Scientist: This site on a Lactobacillaceae DsbA family protein mixes hydrophobic side chains with lysines, arginines and exposed loop backbone. How can an 81-residue minibinder cover the greasy parts while satisfying the polar ones?

Target: MAEIPINDHDTLNLGNPNAPHQLTVVMNLSCRYCKQWWRRNFKTIQSAMDAGRLALHIKFWTVNKPALLIGNIAHQFIDFKHPEMAFEFVKKLIQNQNDFKRYSVEAVPKYLQSEYGVVTHNDDSDIINTTLELKSAGVRGIPTIIIDGNWHDSYHYRLPEL

Starting binder: MEIKKVNRENFEKIKKIYLVEEEYAEEVLKKYPEFKEGEAILVKLIEDDDEFWVVFVKIDGKVYASAAYFEEEARKILNKL

Predicted starting complex, target first:
């Protein structure tokens, strides 16, 4: 039974939790395919949330592969306890992915602090545990999109009208 | 690709260098057979039109990585080792 754990400590939860549609997205903030999927589907997501028809749950895939290291660092700065502010930060990073990816692993923390006024909220062990739970639930890569219990592993997947 | 011997004390001072997942580390070691224990390599990776630079370090049989978009930033990391 592949069920993604949803909680307040490592899931970014937005929208009406009792909404008829439930969307879980597993992503890394430096993943190019995640950005492409997000850009294509964002208006559908935002419109459905604004109408109370969608709950959005974002889980962050943190694996130590070179292409993802900068995104892993950015995940440390997500304040899951203040999801609306965290969502604004996440949206801006995805929108400006090429900007923050131009930093080294060493330099990106200071860039995030100065550019976005954020601080770290999560240490490495919290982030590792989240990814282990995701792997145990059956996540194999990113983006993984789960809409109303249906799993999609292609960044080409377009959400239906919600 | 540039190869350098690693100073263990310097390596232990680097905060932003990360143990690479075992499966990926195996791929790295196959791709760069000249990359030996106690060494660091500086390489360019290309993925989906995205280019960036990686420093890999092999210490005690494990592979670590740090990354930067620009070669000069990755070289600064290499030079600290």
């Amino acid at each position: 039974m592949a069920e993604i754990p949803i909680n307040d400590h490592d899931t970014l939860n937005l929208g009406n939790p009792n909404a008829p549609h439930q969307l879980t997205v597993v992503m890394n903030l430096s993943c190019r395919y995640c950005k492409q999927w997000w850009r294509r589907n964002f208006k559908t997501i935002q419109s459905a949330m604004d109408a109370g028809r969608l709950a959005l749950h974002i889980k962050f895939w943190t694996v130590n592969k070179p292409a993802l290291l900068i995104g892993n660092i950015a995940h440390q700065f997500i304040d899951f306890k203040h999801p609306e502010m965290a969502f604004e930060f996440v949206k801006k990073l995805i929108q400006n992915q090429n900007d923050f990816k131009r930093y080294s692993v060493e330099a990106v923390p200071k860039y995030l602090q100065s550019e976005y006024g954020v601080v770290t909220h999560n240490d490495d062990s919290d982030i590792i545990n989240t990814t282990l739970e995701l792997k145990s639930a059956g996540v194999r890569g990113i983006p993984t999109i789960i809409i109303d219990g249906n799993w999609h592993d292609s960044y080409h997947y377009r959400l239906p009208e919600l | 690709m540039e190869i350098k011997k690693v100073n263990r004390e310097n390596f232990e001072k680097i905060k932003k260098i990360y143990l690479v997942e075992e499966e990926y580390a195996e791929e790295v070691l196959k791709k760069y057979p000249e990359f030996k224990e106690g060494e660091a390599i500086l390489v360019k990776l290309i993925e989906d039109d995205d280019e960036f630079w990686v420093v890999f370090v092999k210490i005690d049989g494990k592979v670590y990585a740090s990354a930067a978009y620009f070669e000069e930033e990755a070289r600064k990391i290499l030079n600290k080792l």

Colleague: We can compare edits with the template, meaning the best design so far. All structures and binding outcomes here are computer predictions, not measurements.

Scientist: The binder's loop residue Phe70 grazes target Arg102. Should Phe70 to Met go into affinity maturation?

Colleague: Optional; predicted binding seems unaffected, so the template stays. Met grazes Arg102 too, perhaps making it an even trade. Binder Tyr69 gains target Lys101, while binder Tyr18 loses target Ile73.

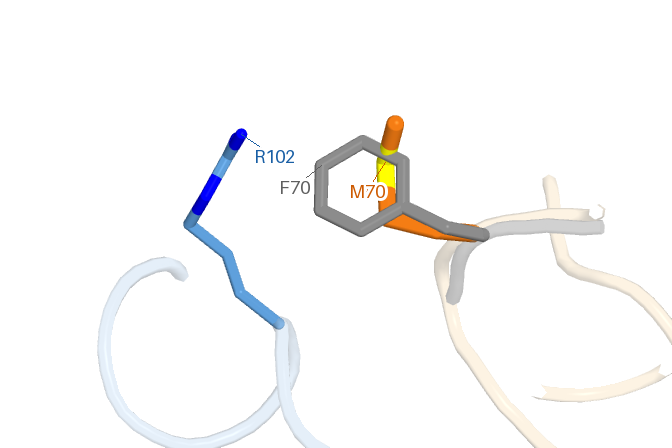
Phe70 to Met beside target Arg102, with the old side chain gray, the new one orange and target residues blue. Each close-up shows one of several predicted models, with close polar atoms joined by dashes; a bond that most other predictions lack is treated as absent in the text.

Scientist: Binder Lys16, in a loop, rests against target Val105 and Glu106. What does Lys16 to Gly do to the strength of the complex?

Colleague: Nothing notable is predicted, and the template keeps Lys. Gly only brushes Val105, so the lysine's packing appears dispensable.

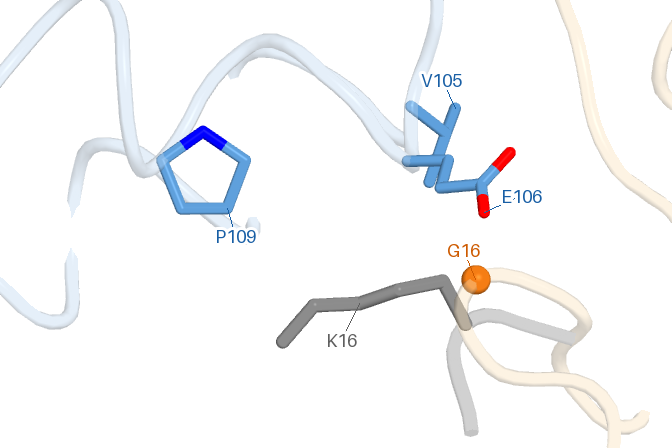
Lys16 to Gly near target Val105, Glu106 and Pro109.

Scientist: Rate Glu21 to Lys, Phe56 to Leu, Lys58 to Leu and Phe70 to Thr together. Binder loop residue Glu21 touches target Val63, shares a backbone hydrogen bond with Asn64 and salt-bridges to Lys135. On a binder strand, Phe56 meets target Pro66 and Lys58 has no steady partner. Phe70 grazes target Arg102.

Colleague: Very harmful, most likely, with no reliable pose predicted. Lys21 could repel target Lys135, but no single edit can be blamed.

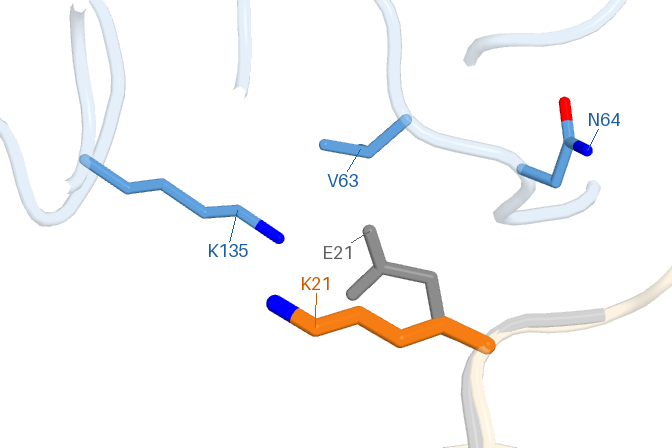
Glu21 to Lys, overlaid on the template's pose, with target Val63, Asn64 and Lys135.

Scientist: Binder Val20, in the same loop as Glu21, skims target Asn64. Should Val20 to Ser go forward?

Colleague: No; it seems to undermine predicted binding severely, leaving no trustworthy pose. So faint a contact hardly explains that. Perhaps valine supports the loop's shape.

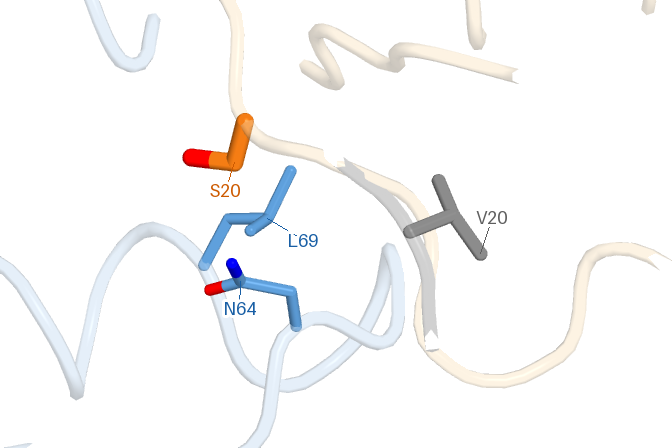
Val20 to Ser, overlaid on the template's pose, with target Asn64 and Leu69.

Scientist: The binder's loop residue Tyr69 lies against target Arg102. How does Tyr69 to Asn affect the complex?

Colleague: It is predicted to weaken it, and the pose becomes uncertain. A small amide probably cannot replace the broad surface that a ring offers arginine.

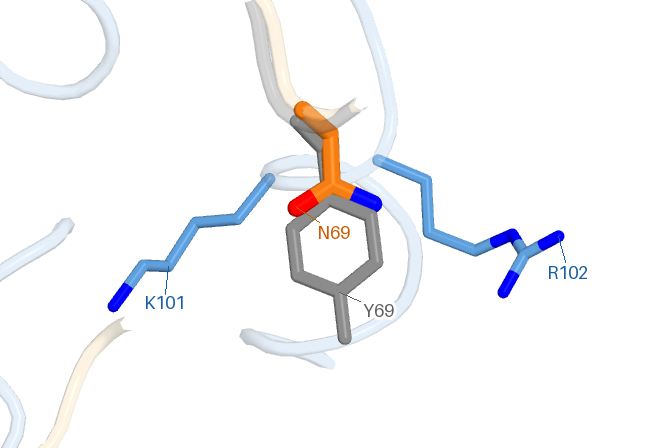
Tyr69 to Asn near target Lys101 and Arg102.

Scientist: Binder Leu19, in a loop, hydrogen-bonds through its backbone to target Asn64. How would you rate Leu19 to Glu?

Colleague: Beneficial for predicted binding, and it becomes the template. The backbone bond stays and binder Tyr18 loses target Ile73, so contacts don't explain the gain. An acid may suit this lysine- and arginine-rich site at long range.

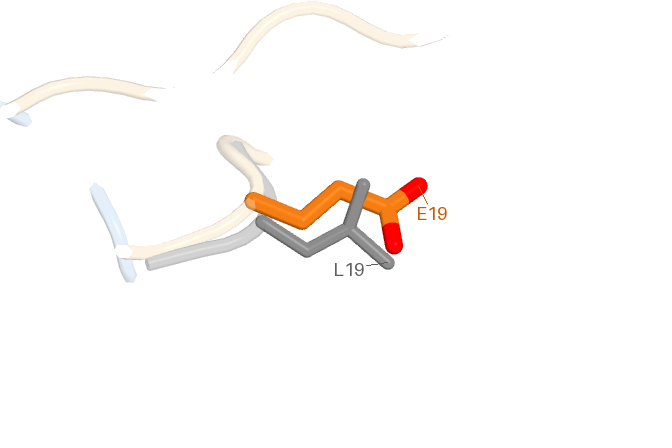
Leu19 to Glu, with no target residue close enough to draw.

Scientist: Should Glu19 to Asp, Asp48 to Thr, Ser66 to Met and Ala67 to Val advance together? In the binder's loops, Glu19 bonds to target Asn64 and Asp48 leans on target Tyr33. On a binder strand, Ser66 grazes target Leu69 and Val105, and Ala67 pairs backbones with Val105.

Colleague: No; predicted binding falls sharply, and no dependable pose emerges. Larger strand residues might crowd the backbone pairing, though this trial cannot separate the edits.

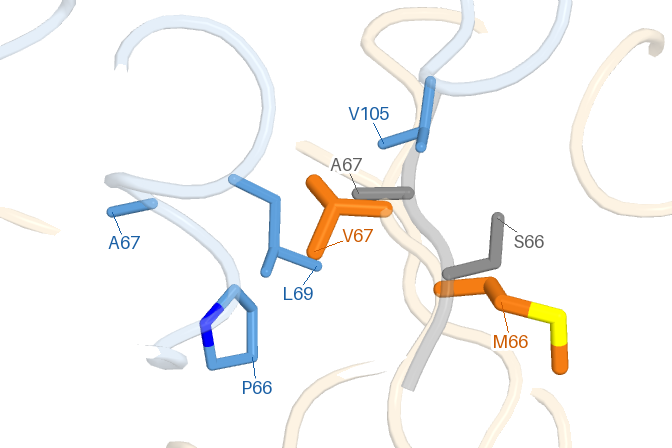
Binder edits Ala67 to Val and Ser66 to Met, overlaid on the template's pose, with target Pro66, Ala67, Leu69 and Val105.

Scientist: Binder Glu19 has that backbone bond to target Asn64. What does Glu19 to Gln alone do?

Colleague: It weakens the modelled complex, although the bond persists and binder Tyr18 regains target Ile73. Gln is similar in size but neutral, so charge plausibly explains why Glu beats both Gln and Leu.

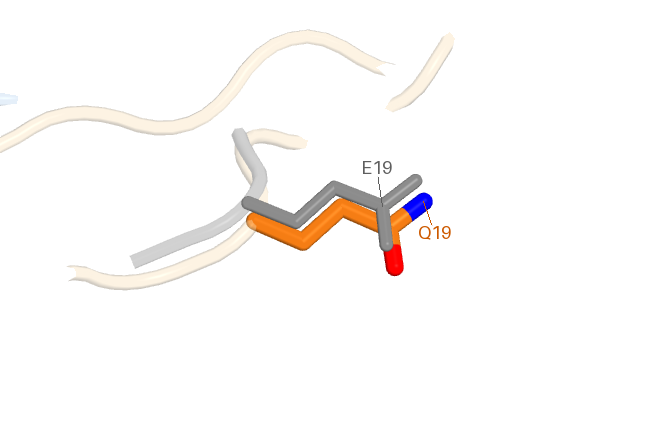
Glu19 to Gln, with no target residue within drawing range.

Scientist: Binder Ala68 sits on a strand against target Ser104. Rate Ala68 to Asn.

Colleague: Very harmful, the prediction suggests, and the binder finds no convincing placement. There may be little room for more than a methyl group.

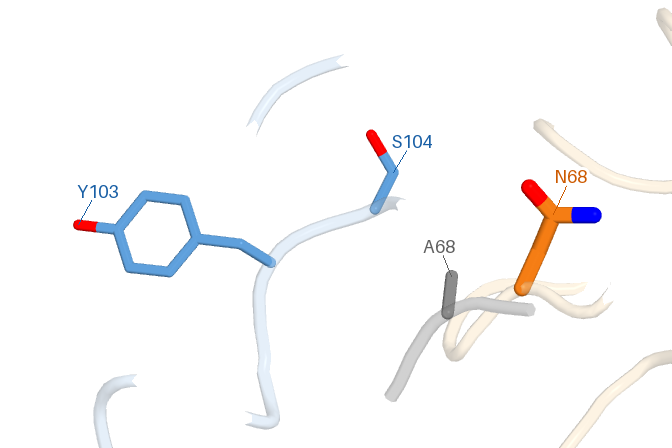
Ala68 to Asn beside target Tyr103 and Ser104.

Scientist: Back to binder Val20 and its light touch on target Asn64. Does Val20 to Thr belong in the maturation round?

Colleague: No; binding is expected to suffer badly, with no settled pose. Thr keeps valine's branched shape yet fares poorly, as Ser does, which suggests this position needs to be nonpolar.

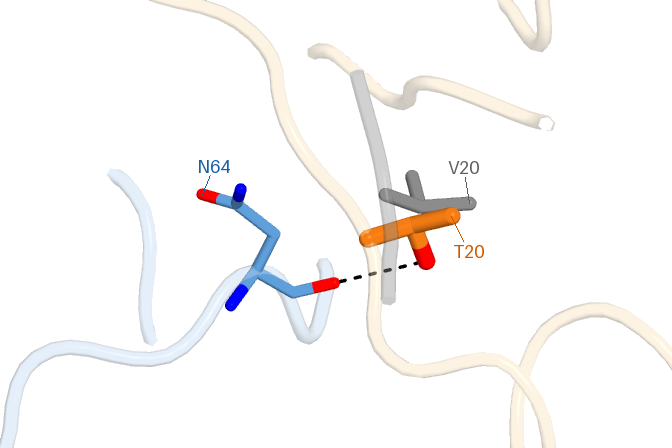
Val20 to Thr beside target Asn64.

Scientist: The binder's loop residue Tyr18 covers target Leu69 and Val105. What does Tyr18 to Thr do to binding strength?

Colleague: It lowers predicted strength greatly, and no reliable pose remains. Thr is probably too short to span that hydrophobic patch.

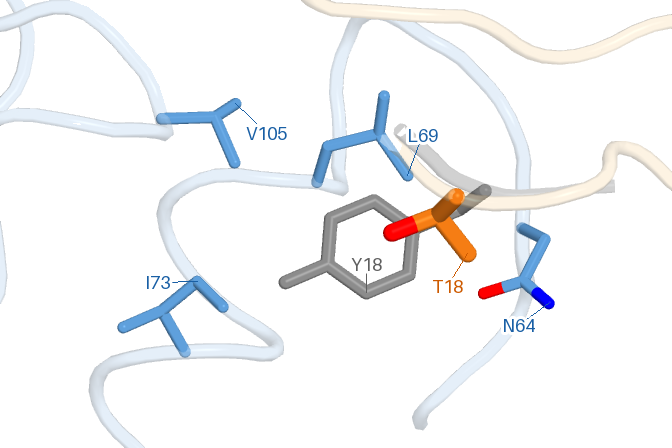
Tyr18 to Thr with target Asn64, Leu69, Ile73 and Val105.

Scientist: Binder Glu47, on a strand, just reaches target Ala67. Your rating for Glu47 to Ser?

Colleague: Harmful to predicted binding, most likely. Ser keeps the same faint touch, so contacts give no explanation. Losing negative charge near a basic surface may matter.

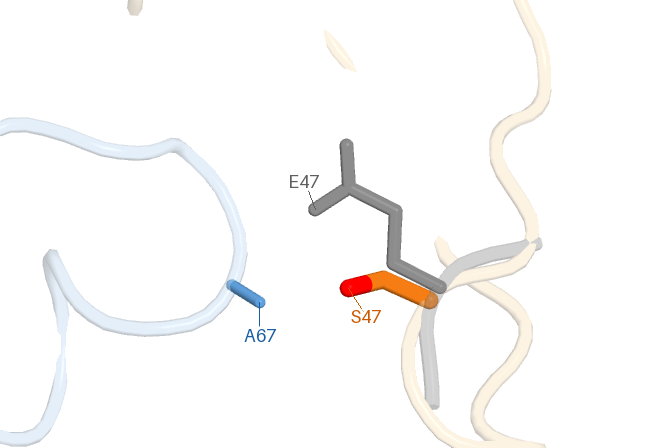
Glu47 to Ser near target Ala67.

Scientist: Binder Tyr69 still rests on target Arg102. Should Tyr69 to Glu be carried forward?

Colleague: No; it seems to undermine modelled binding. The binder adopts a different pose, where Glu69 has no steady partner. As with Asn, the missing ring may be the trouble, and an acid apparently cannot compensate.

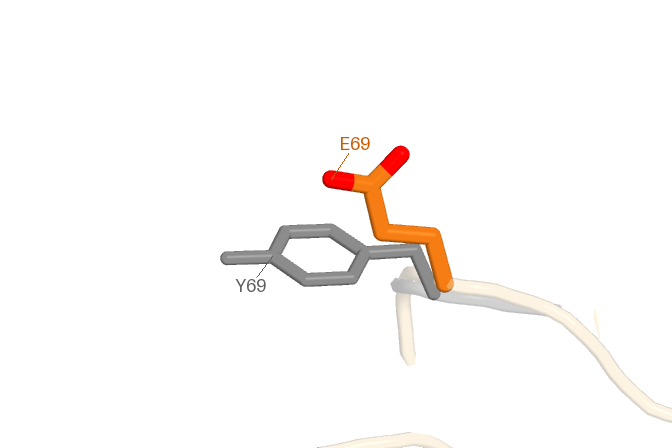
Tyr69 to Glu, with the old binder overlaid on the new pose and no target residue close enough to draw.

Scientist: Binder Leu45, on a strand, presses on target Pro66. What does Leu45 to His do to the complex?

Colleague: It strengthens it in the prediction and joins the template. His only brushes Pro66, and binder Tyr24 and Val54 lose that proline. However, binder Glu47 now packs against it, Glu21 packs against target Asn64, and the Asp48 backbone bonds to target Tyr33. The gain may come from the interface settling differently.

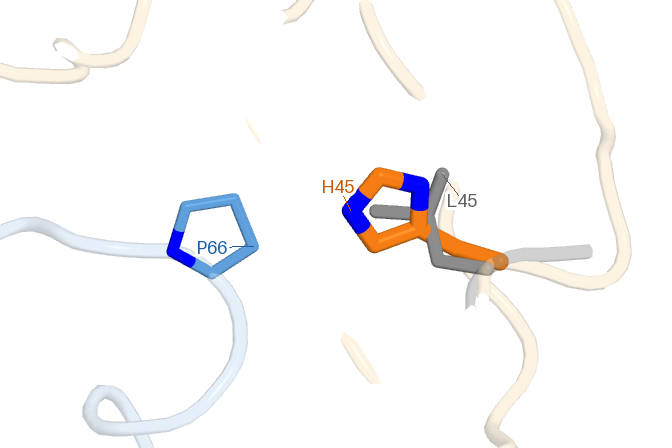
Leu45 to His beside target Pro66.

Scientist: Rate Asn7 to Ser, Lys16 to Gly, Leu42 to Phe and Phe70 to Leu together. The binder's loop residue Asn7 and strand residue Leu42 have no steady target contacts. Lys16 meets target Val105 and Glu106, and Phe70 now packs against target Arg102.

Colleague: Beneficial, by the prediction, and all enter the template. Ser7 and Phe42 still lack steady partners, and Gly16 only skims the lysine's. Leu70 packs against Arg102 and adds a backbone-to-backbone hydrogen bond with it. Binder Tyr69 bonds to target Asn98, Asp49 shifts its packing from target Arg32 to Tyr33, and Asp50 picks up Arg32. Binder Ala67 loses its bond to target Val105, and Ala68 leaves target Ser104.

That rearrangement may help, but no edit earns individual credit. Gly16 alone was neutral in the starting design.

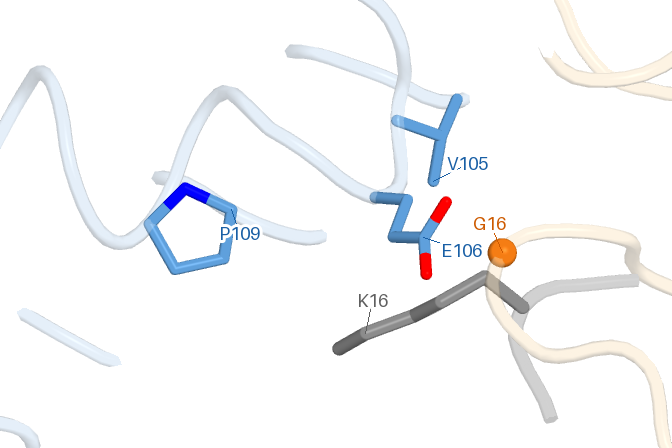
Lys16 to Gly in the combined variant, with target Val105, Glu106 and Pro109.

Scientist: Which design is best overall?

Colleague: That one, carrying Ser7, Gly16, Glu19, Phe42, His45 and Leu70. Its interface is confidently modelled, and its predicted binding is far better than the start's.

Final binder: MEIKKVSRENFEKIKGIYEVEEEYAEEVLKKYPEFKEGEAIFVKHIEDDDEFWVVFVKIDGKVYASAAYLEEEARKILNKL

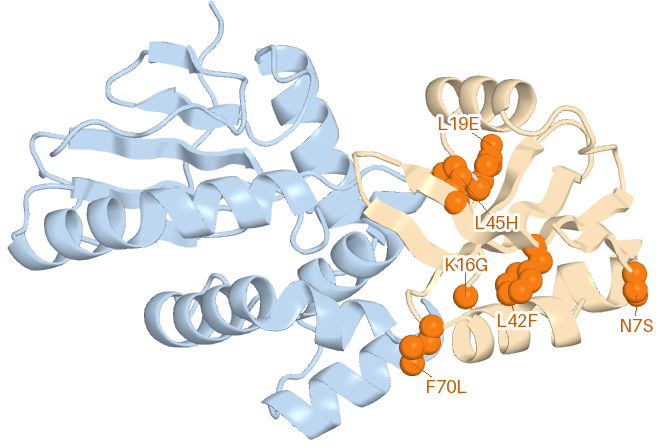
The whole final complex, with the target pale blue, the binder pale orange and side chains that differ from the start as orange spheres.

Scientist: What does this target want from a binder?

Colleague: The predictions favor aromatics at binder position 18, over target Ile73 and Val105, and at 69, against target Asn98 and Lys101. Binder Phe52 and Phe56 cover target Pro66, though neither is tested alone, and nearby position 45 does better with His than Leu. Binder Leu70 supplies packing and backbone pairing at target Arg102.

They also favor Glu at binder positions 19 and 47. The binder's 19 to 21 loop holds target Asn64 through its backbone, while binder Glu21, Asp48 and Asp50 salt-bridge to target Lys135, Lys65 and Lys101, respectively. Binder Lys80 pairs with target Glu106.

On the binder, the predictions argue against polar replacements for Val20, a bulkier polar residue at Ala68, neutralizing Glu19 or Glu47, and trading either Tyr18 or Tyr69 for a smaller polar side chain.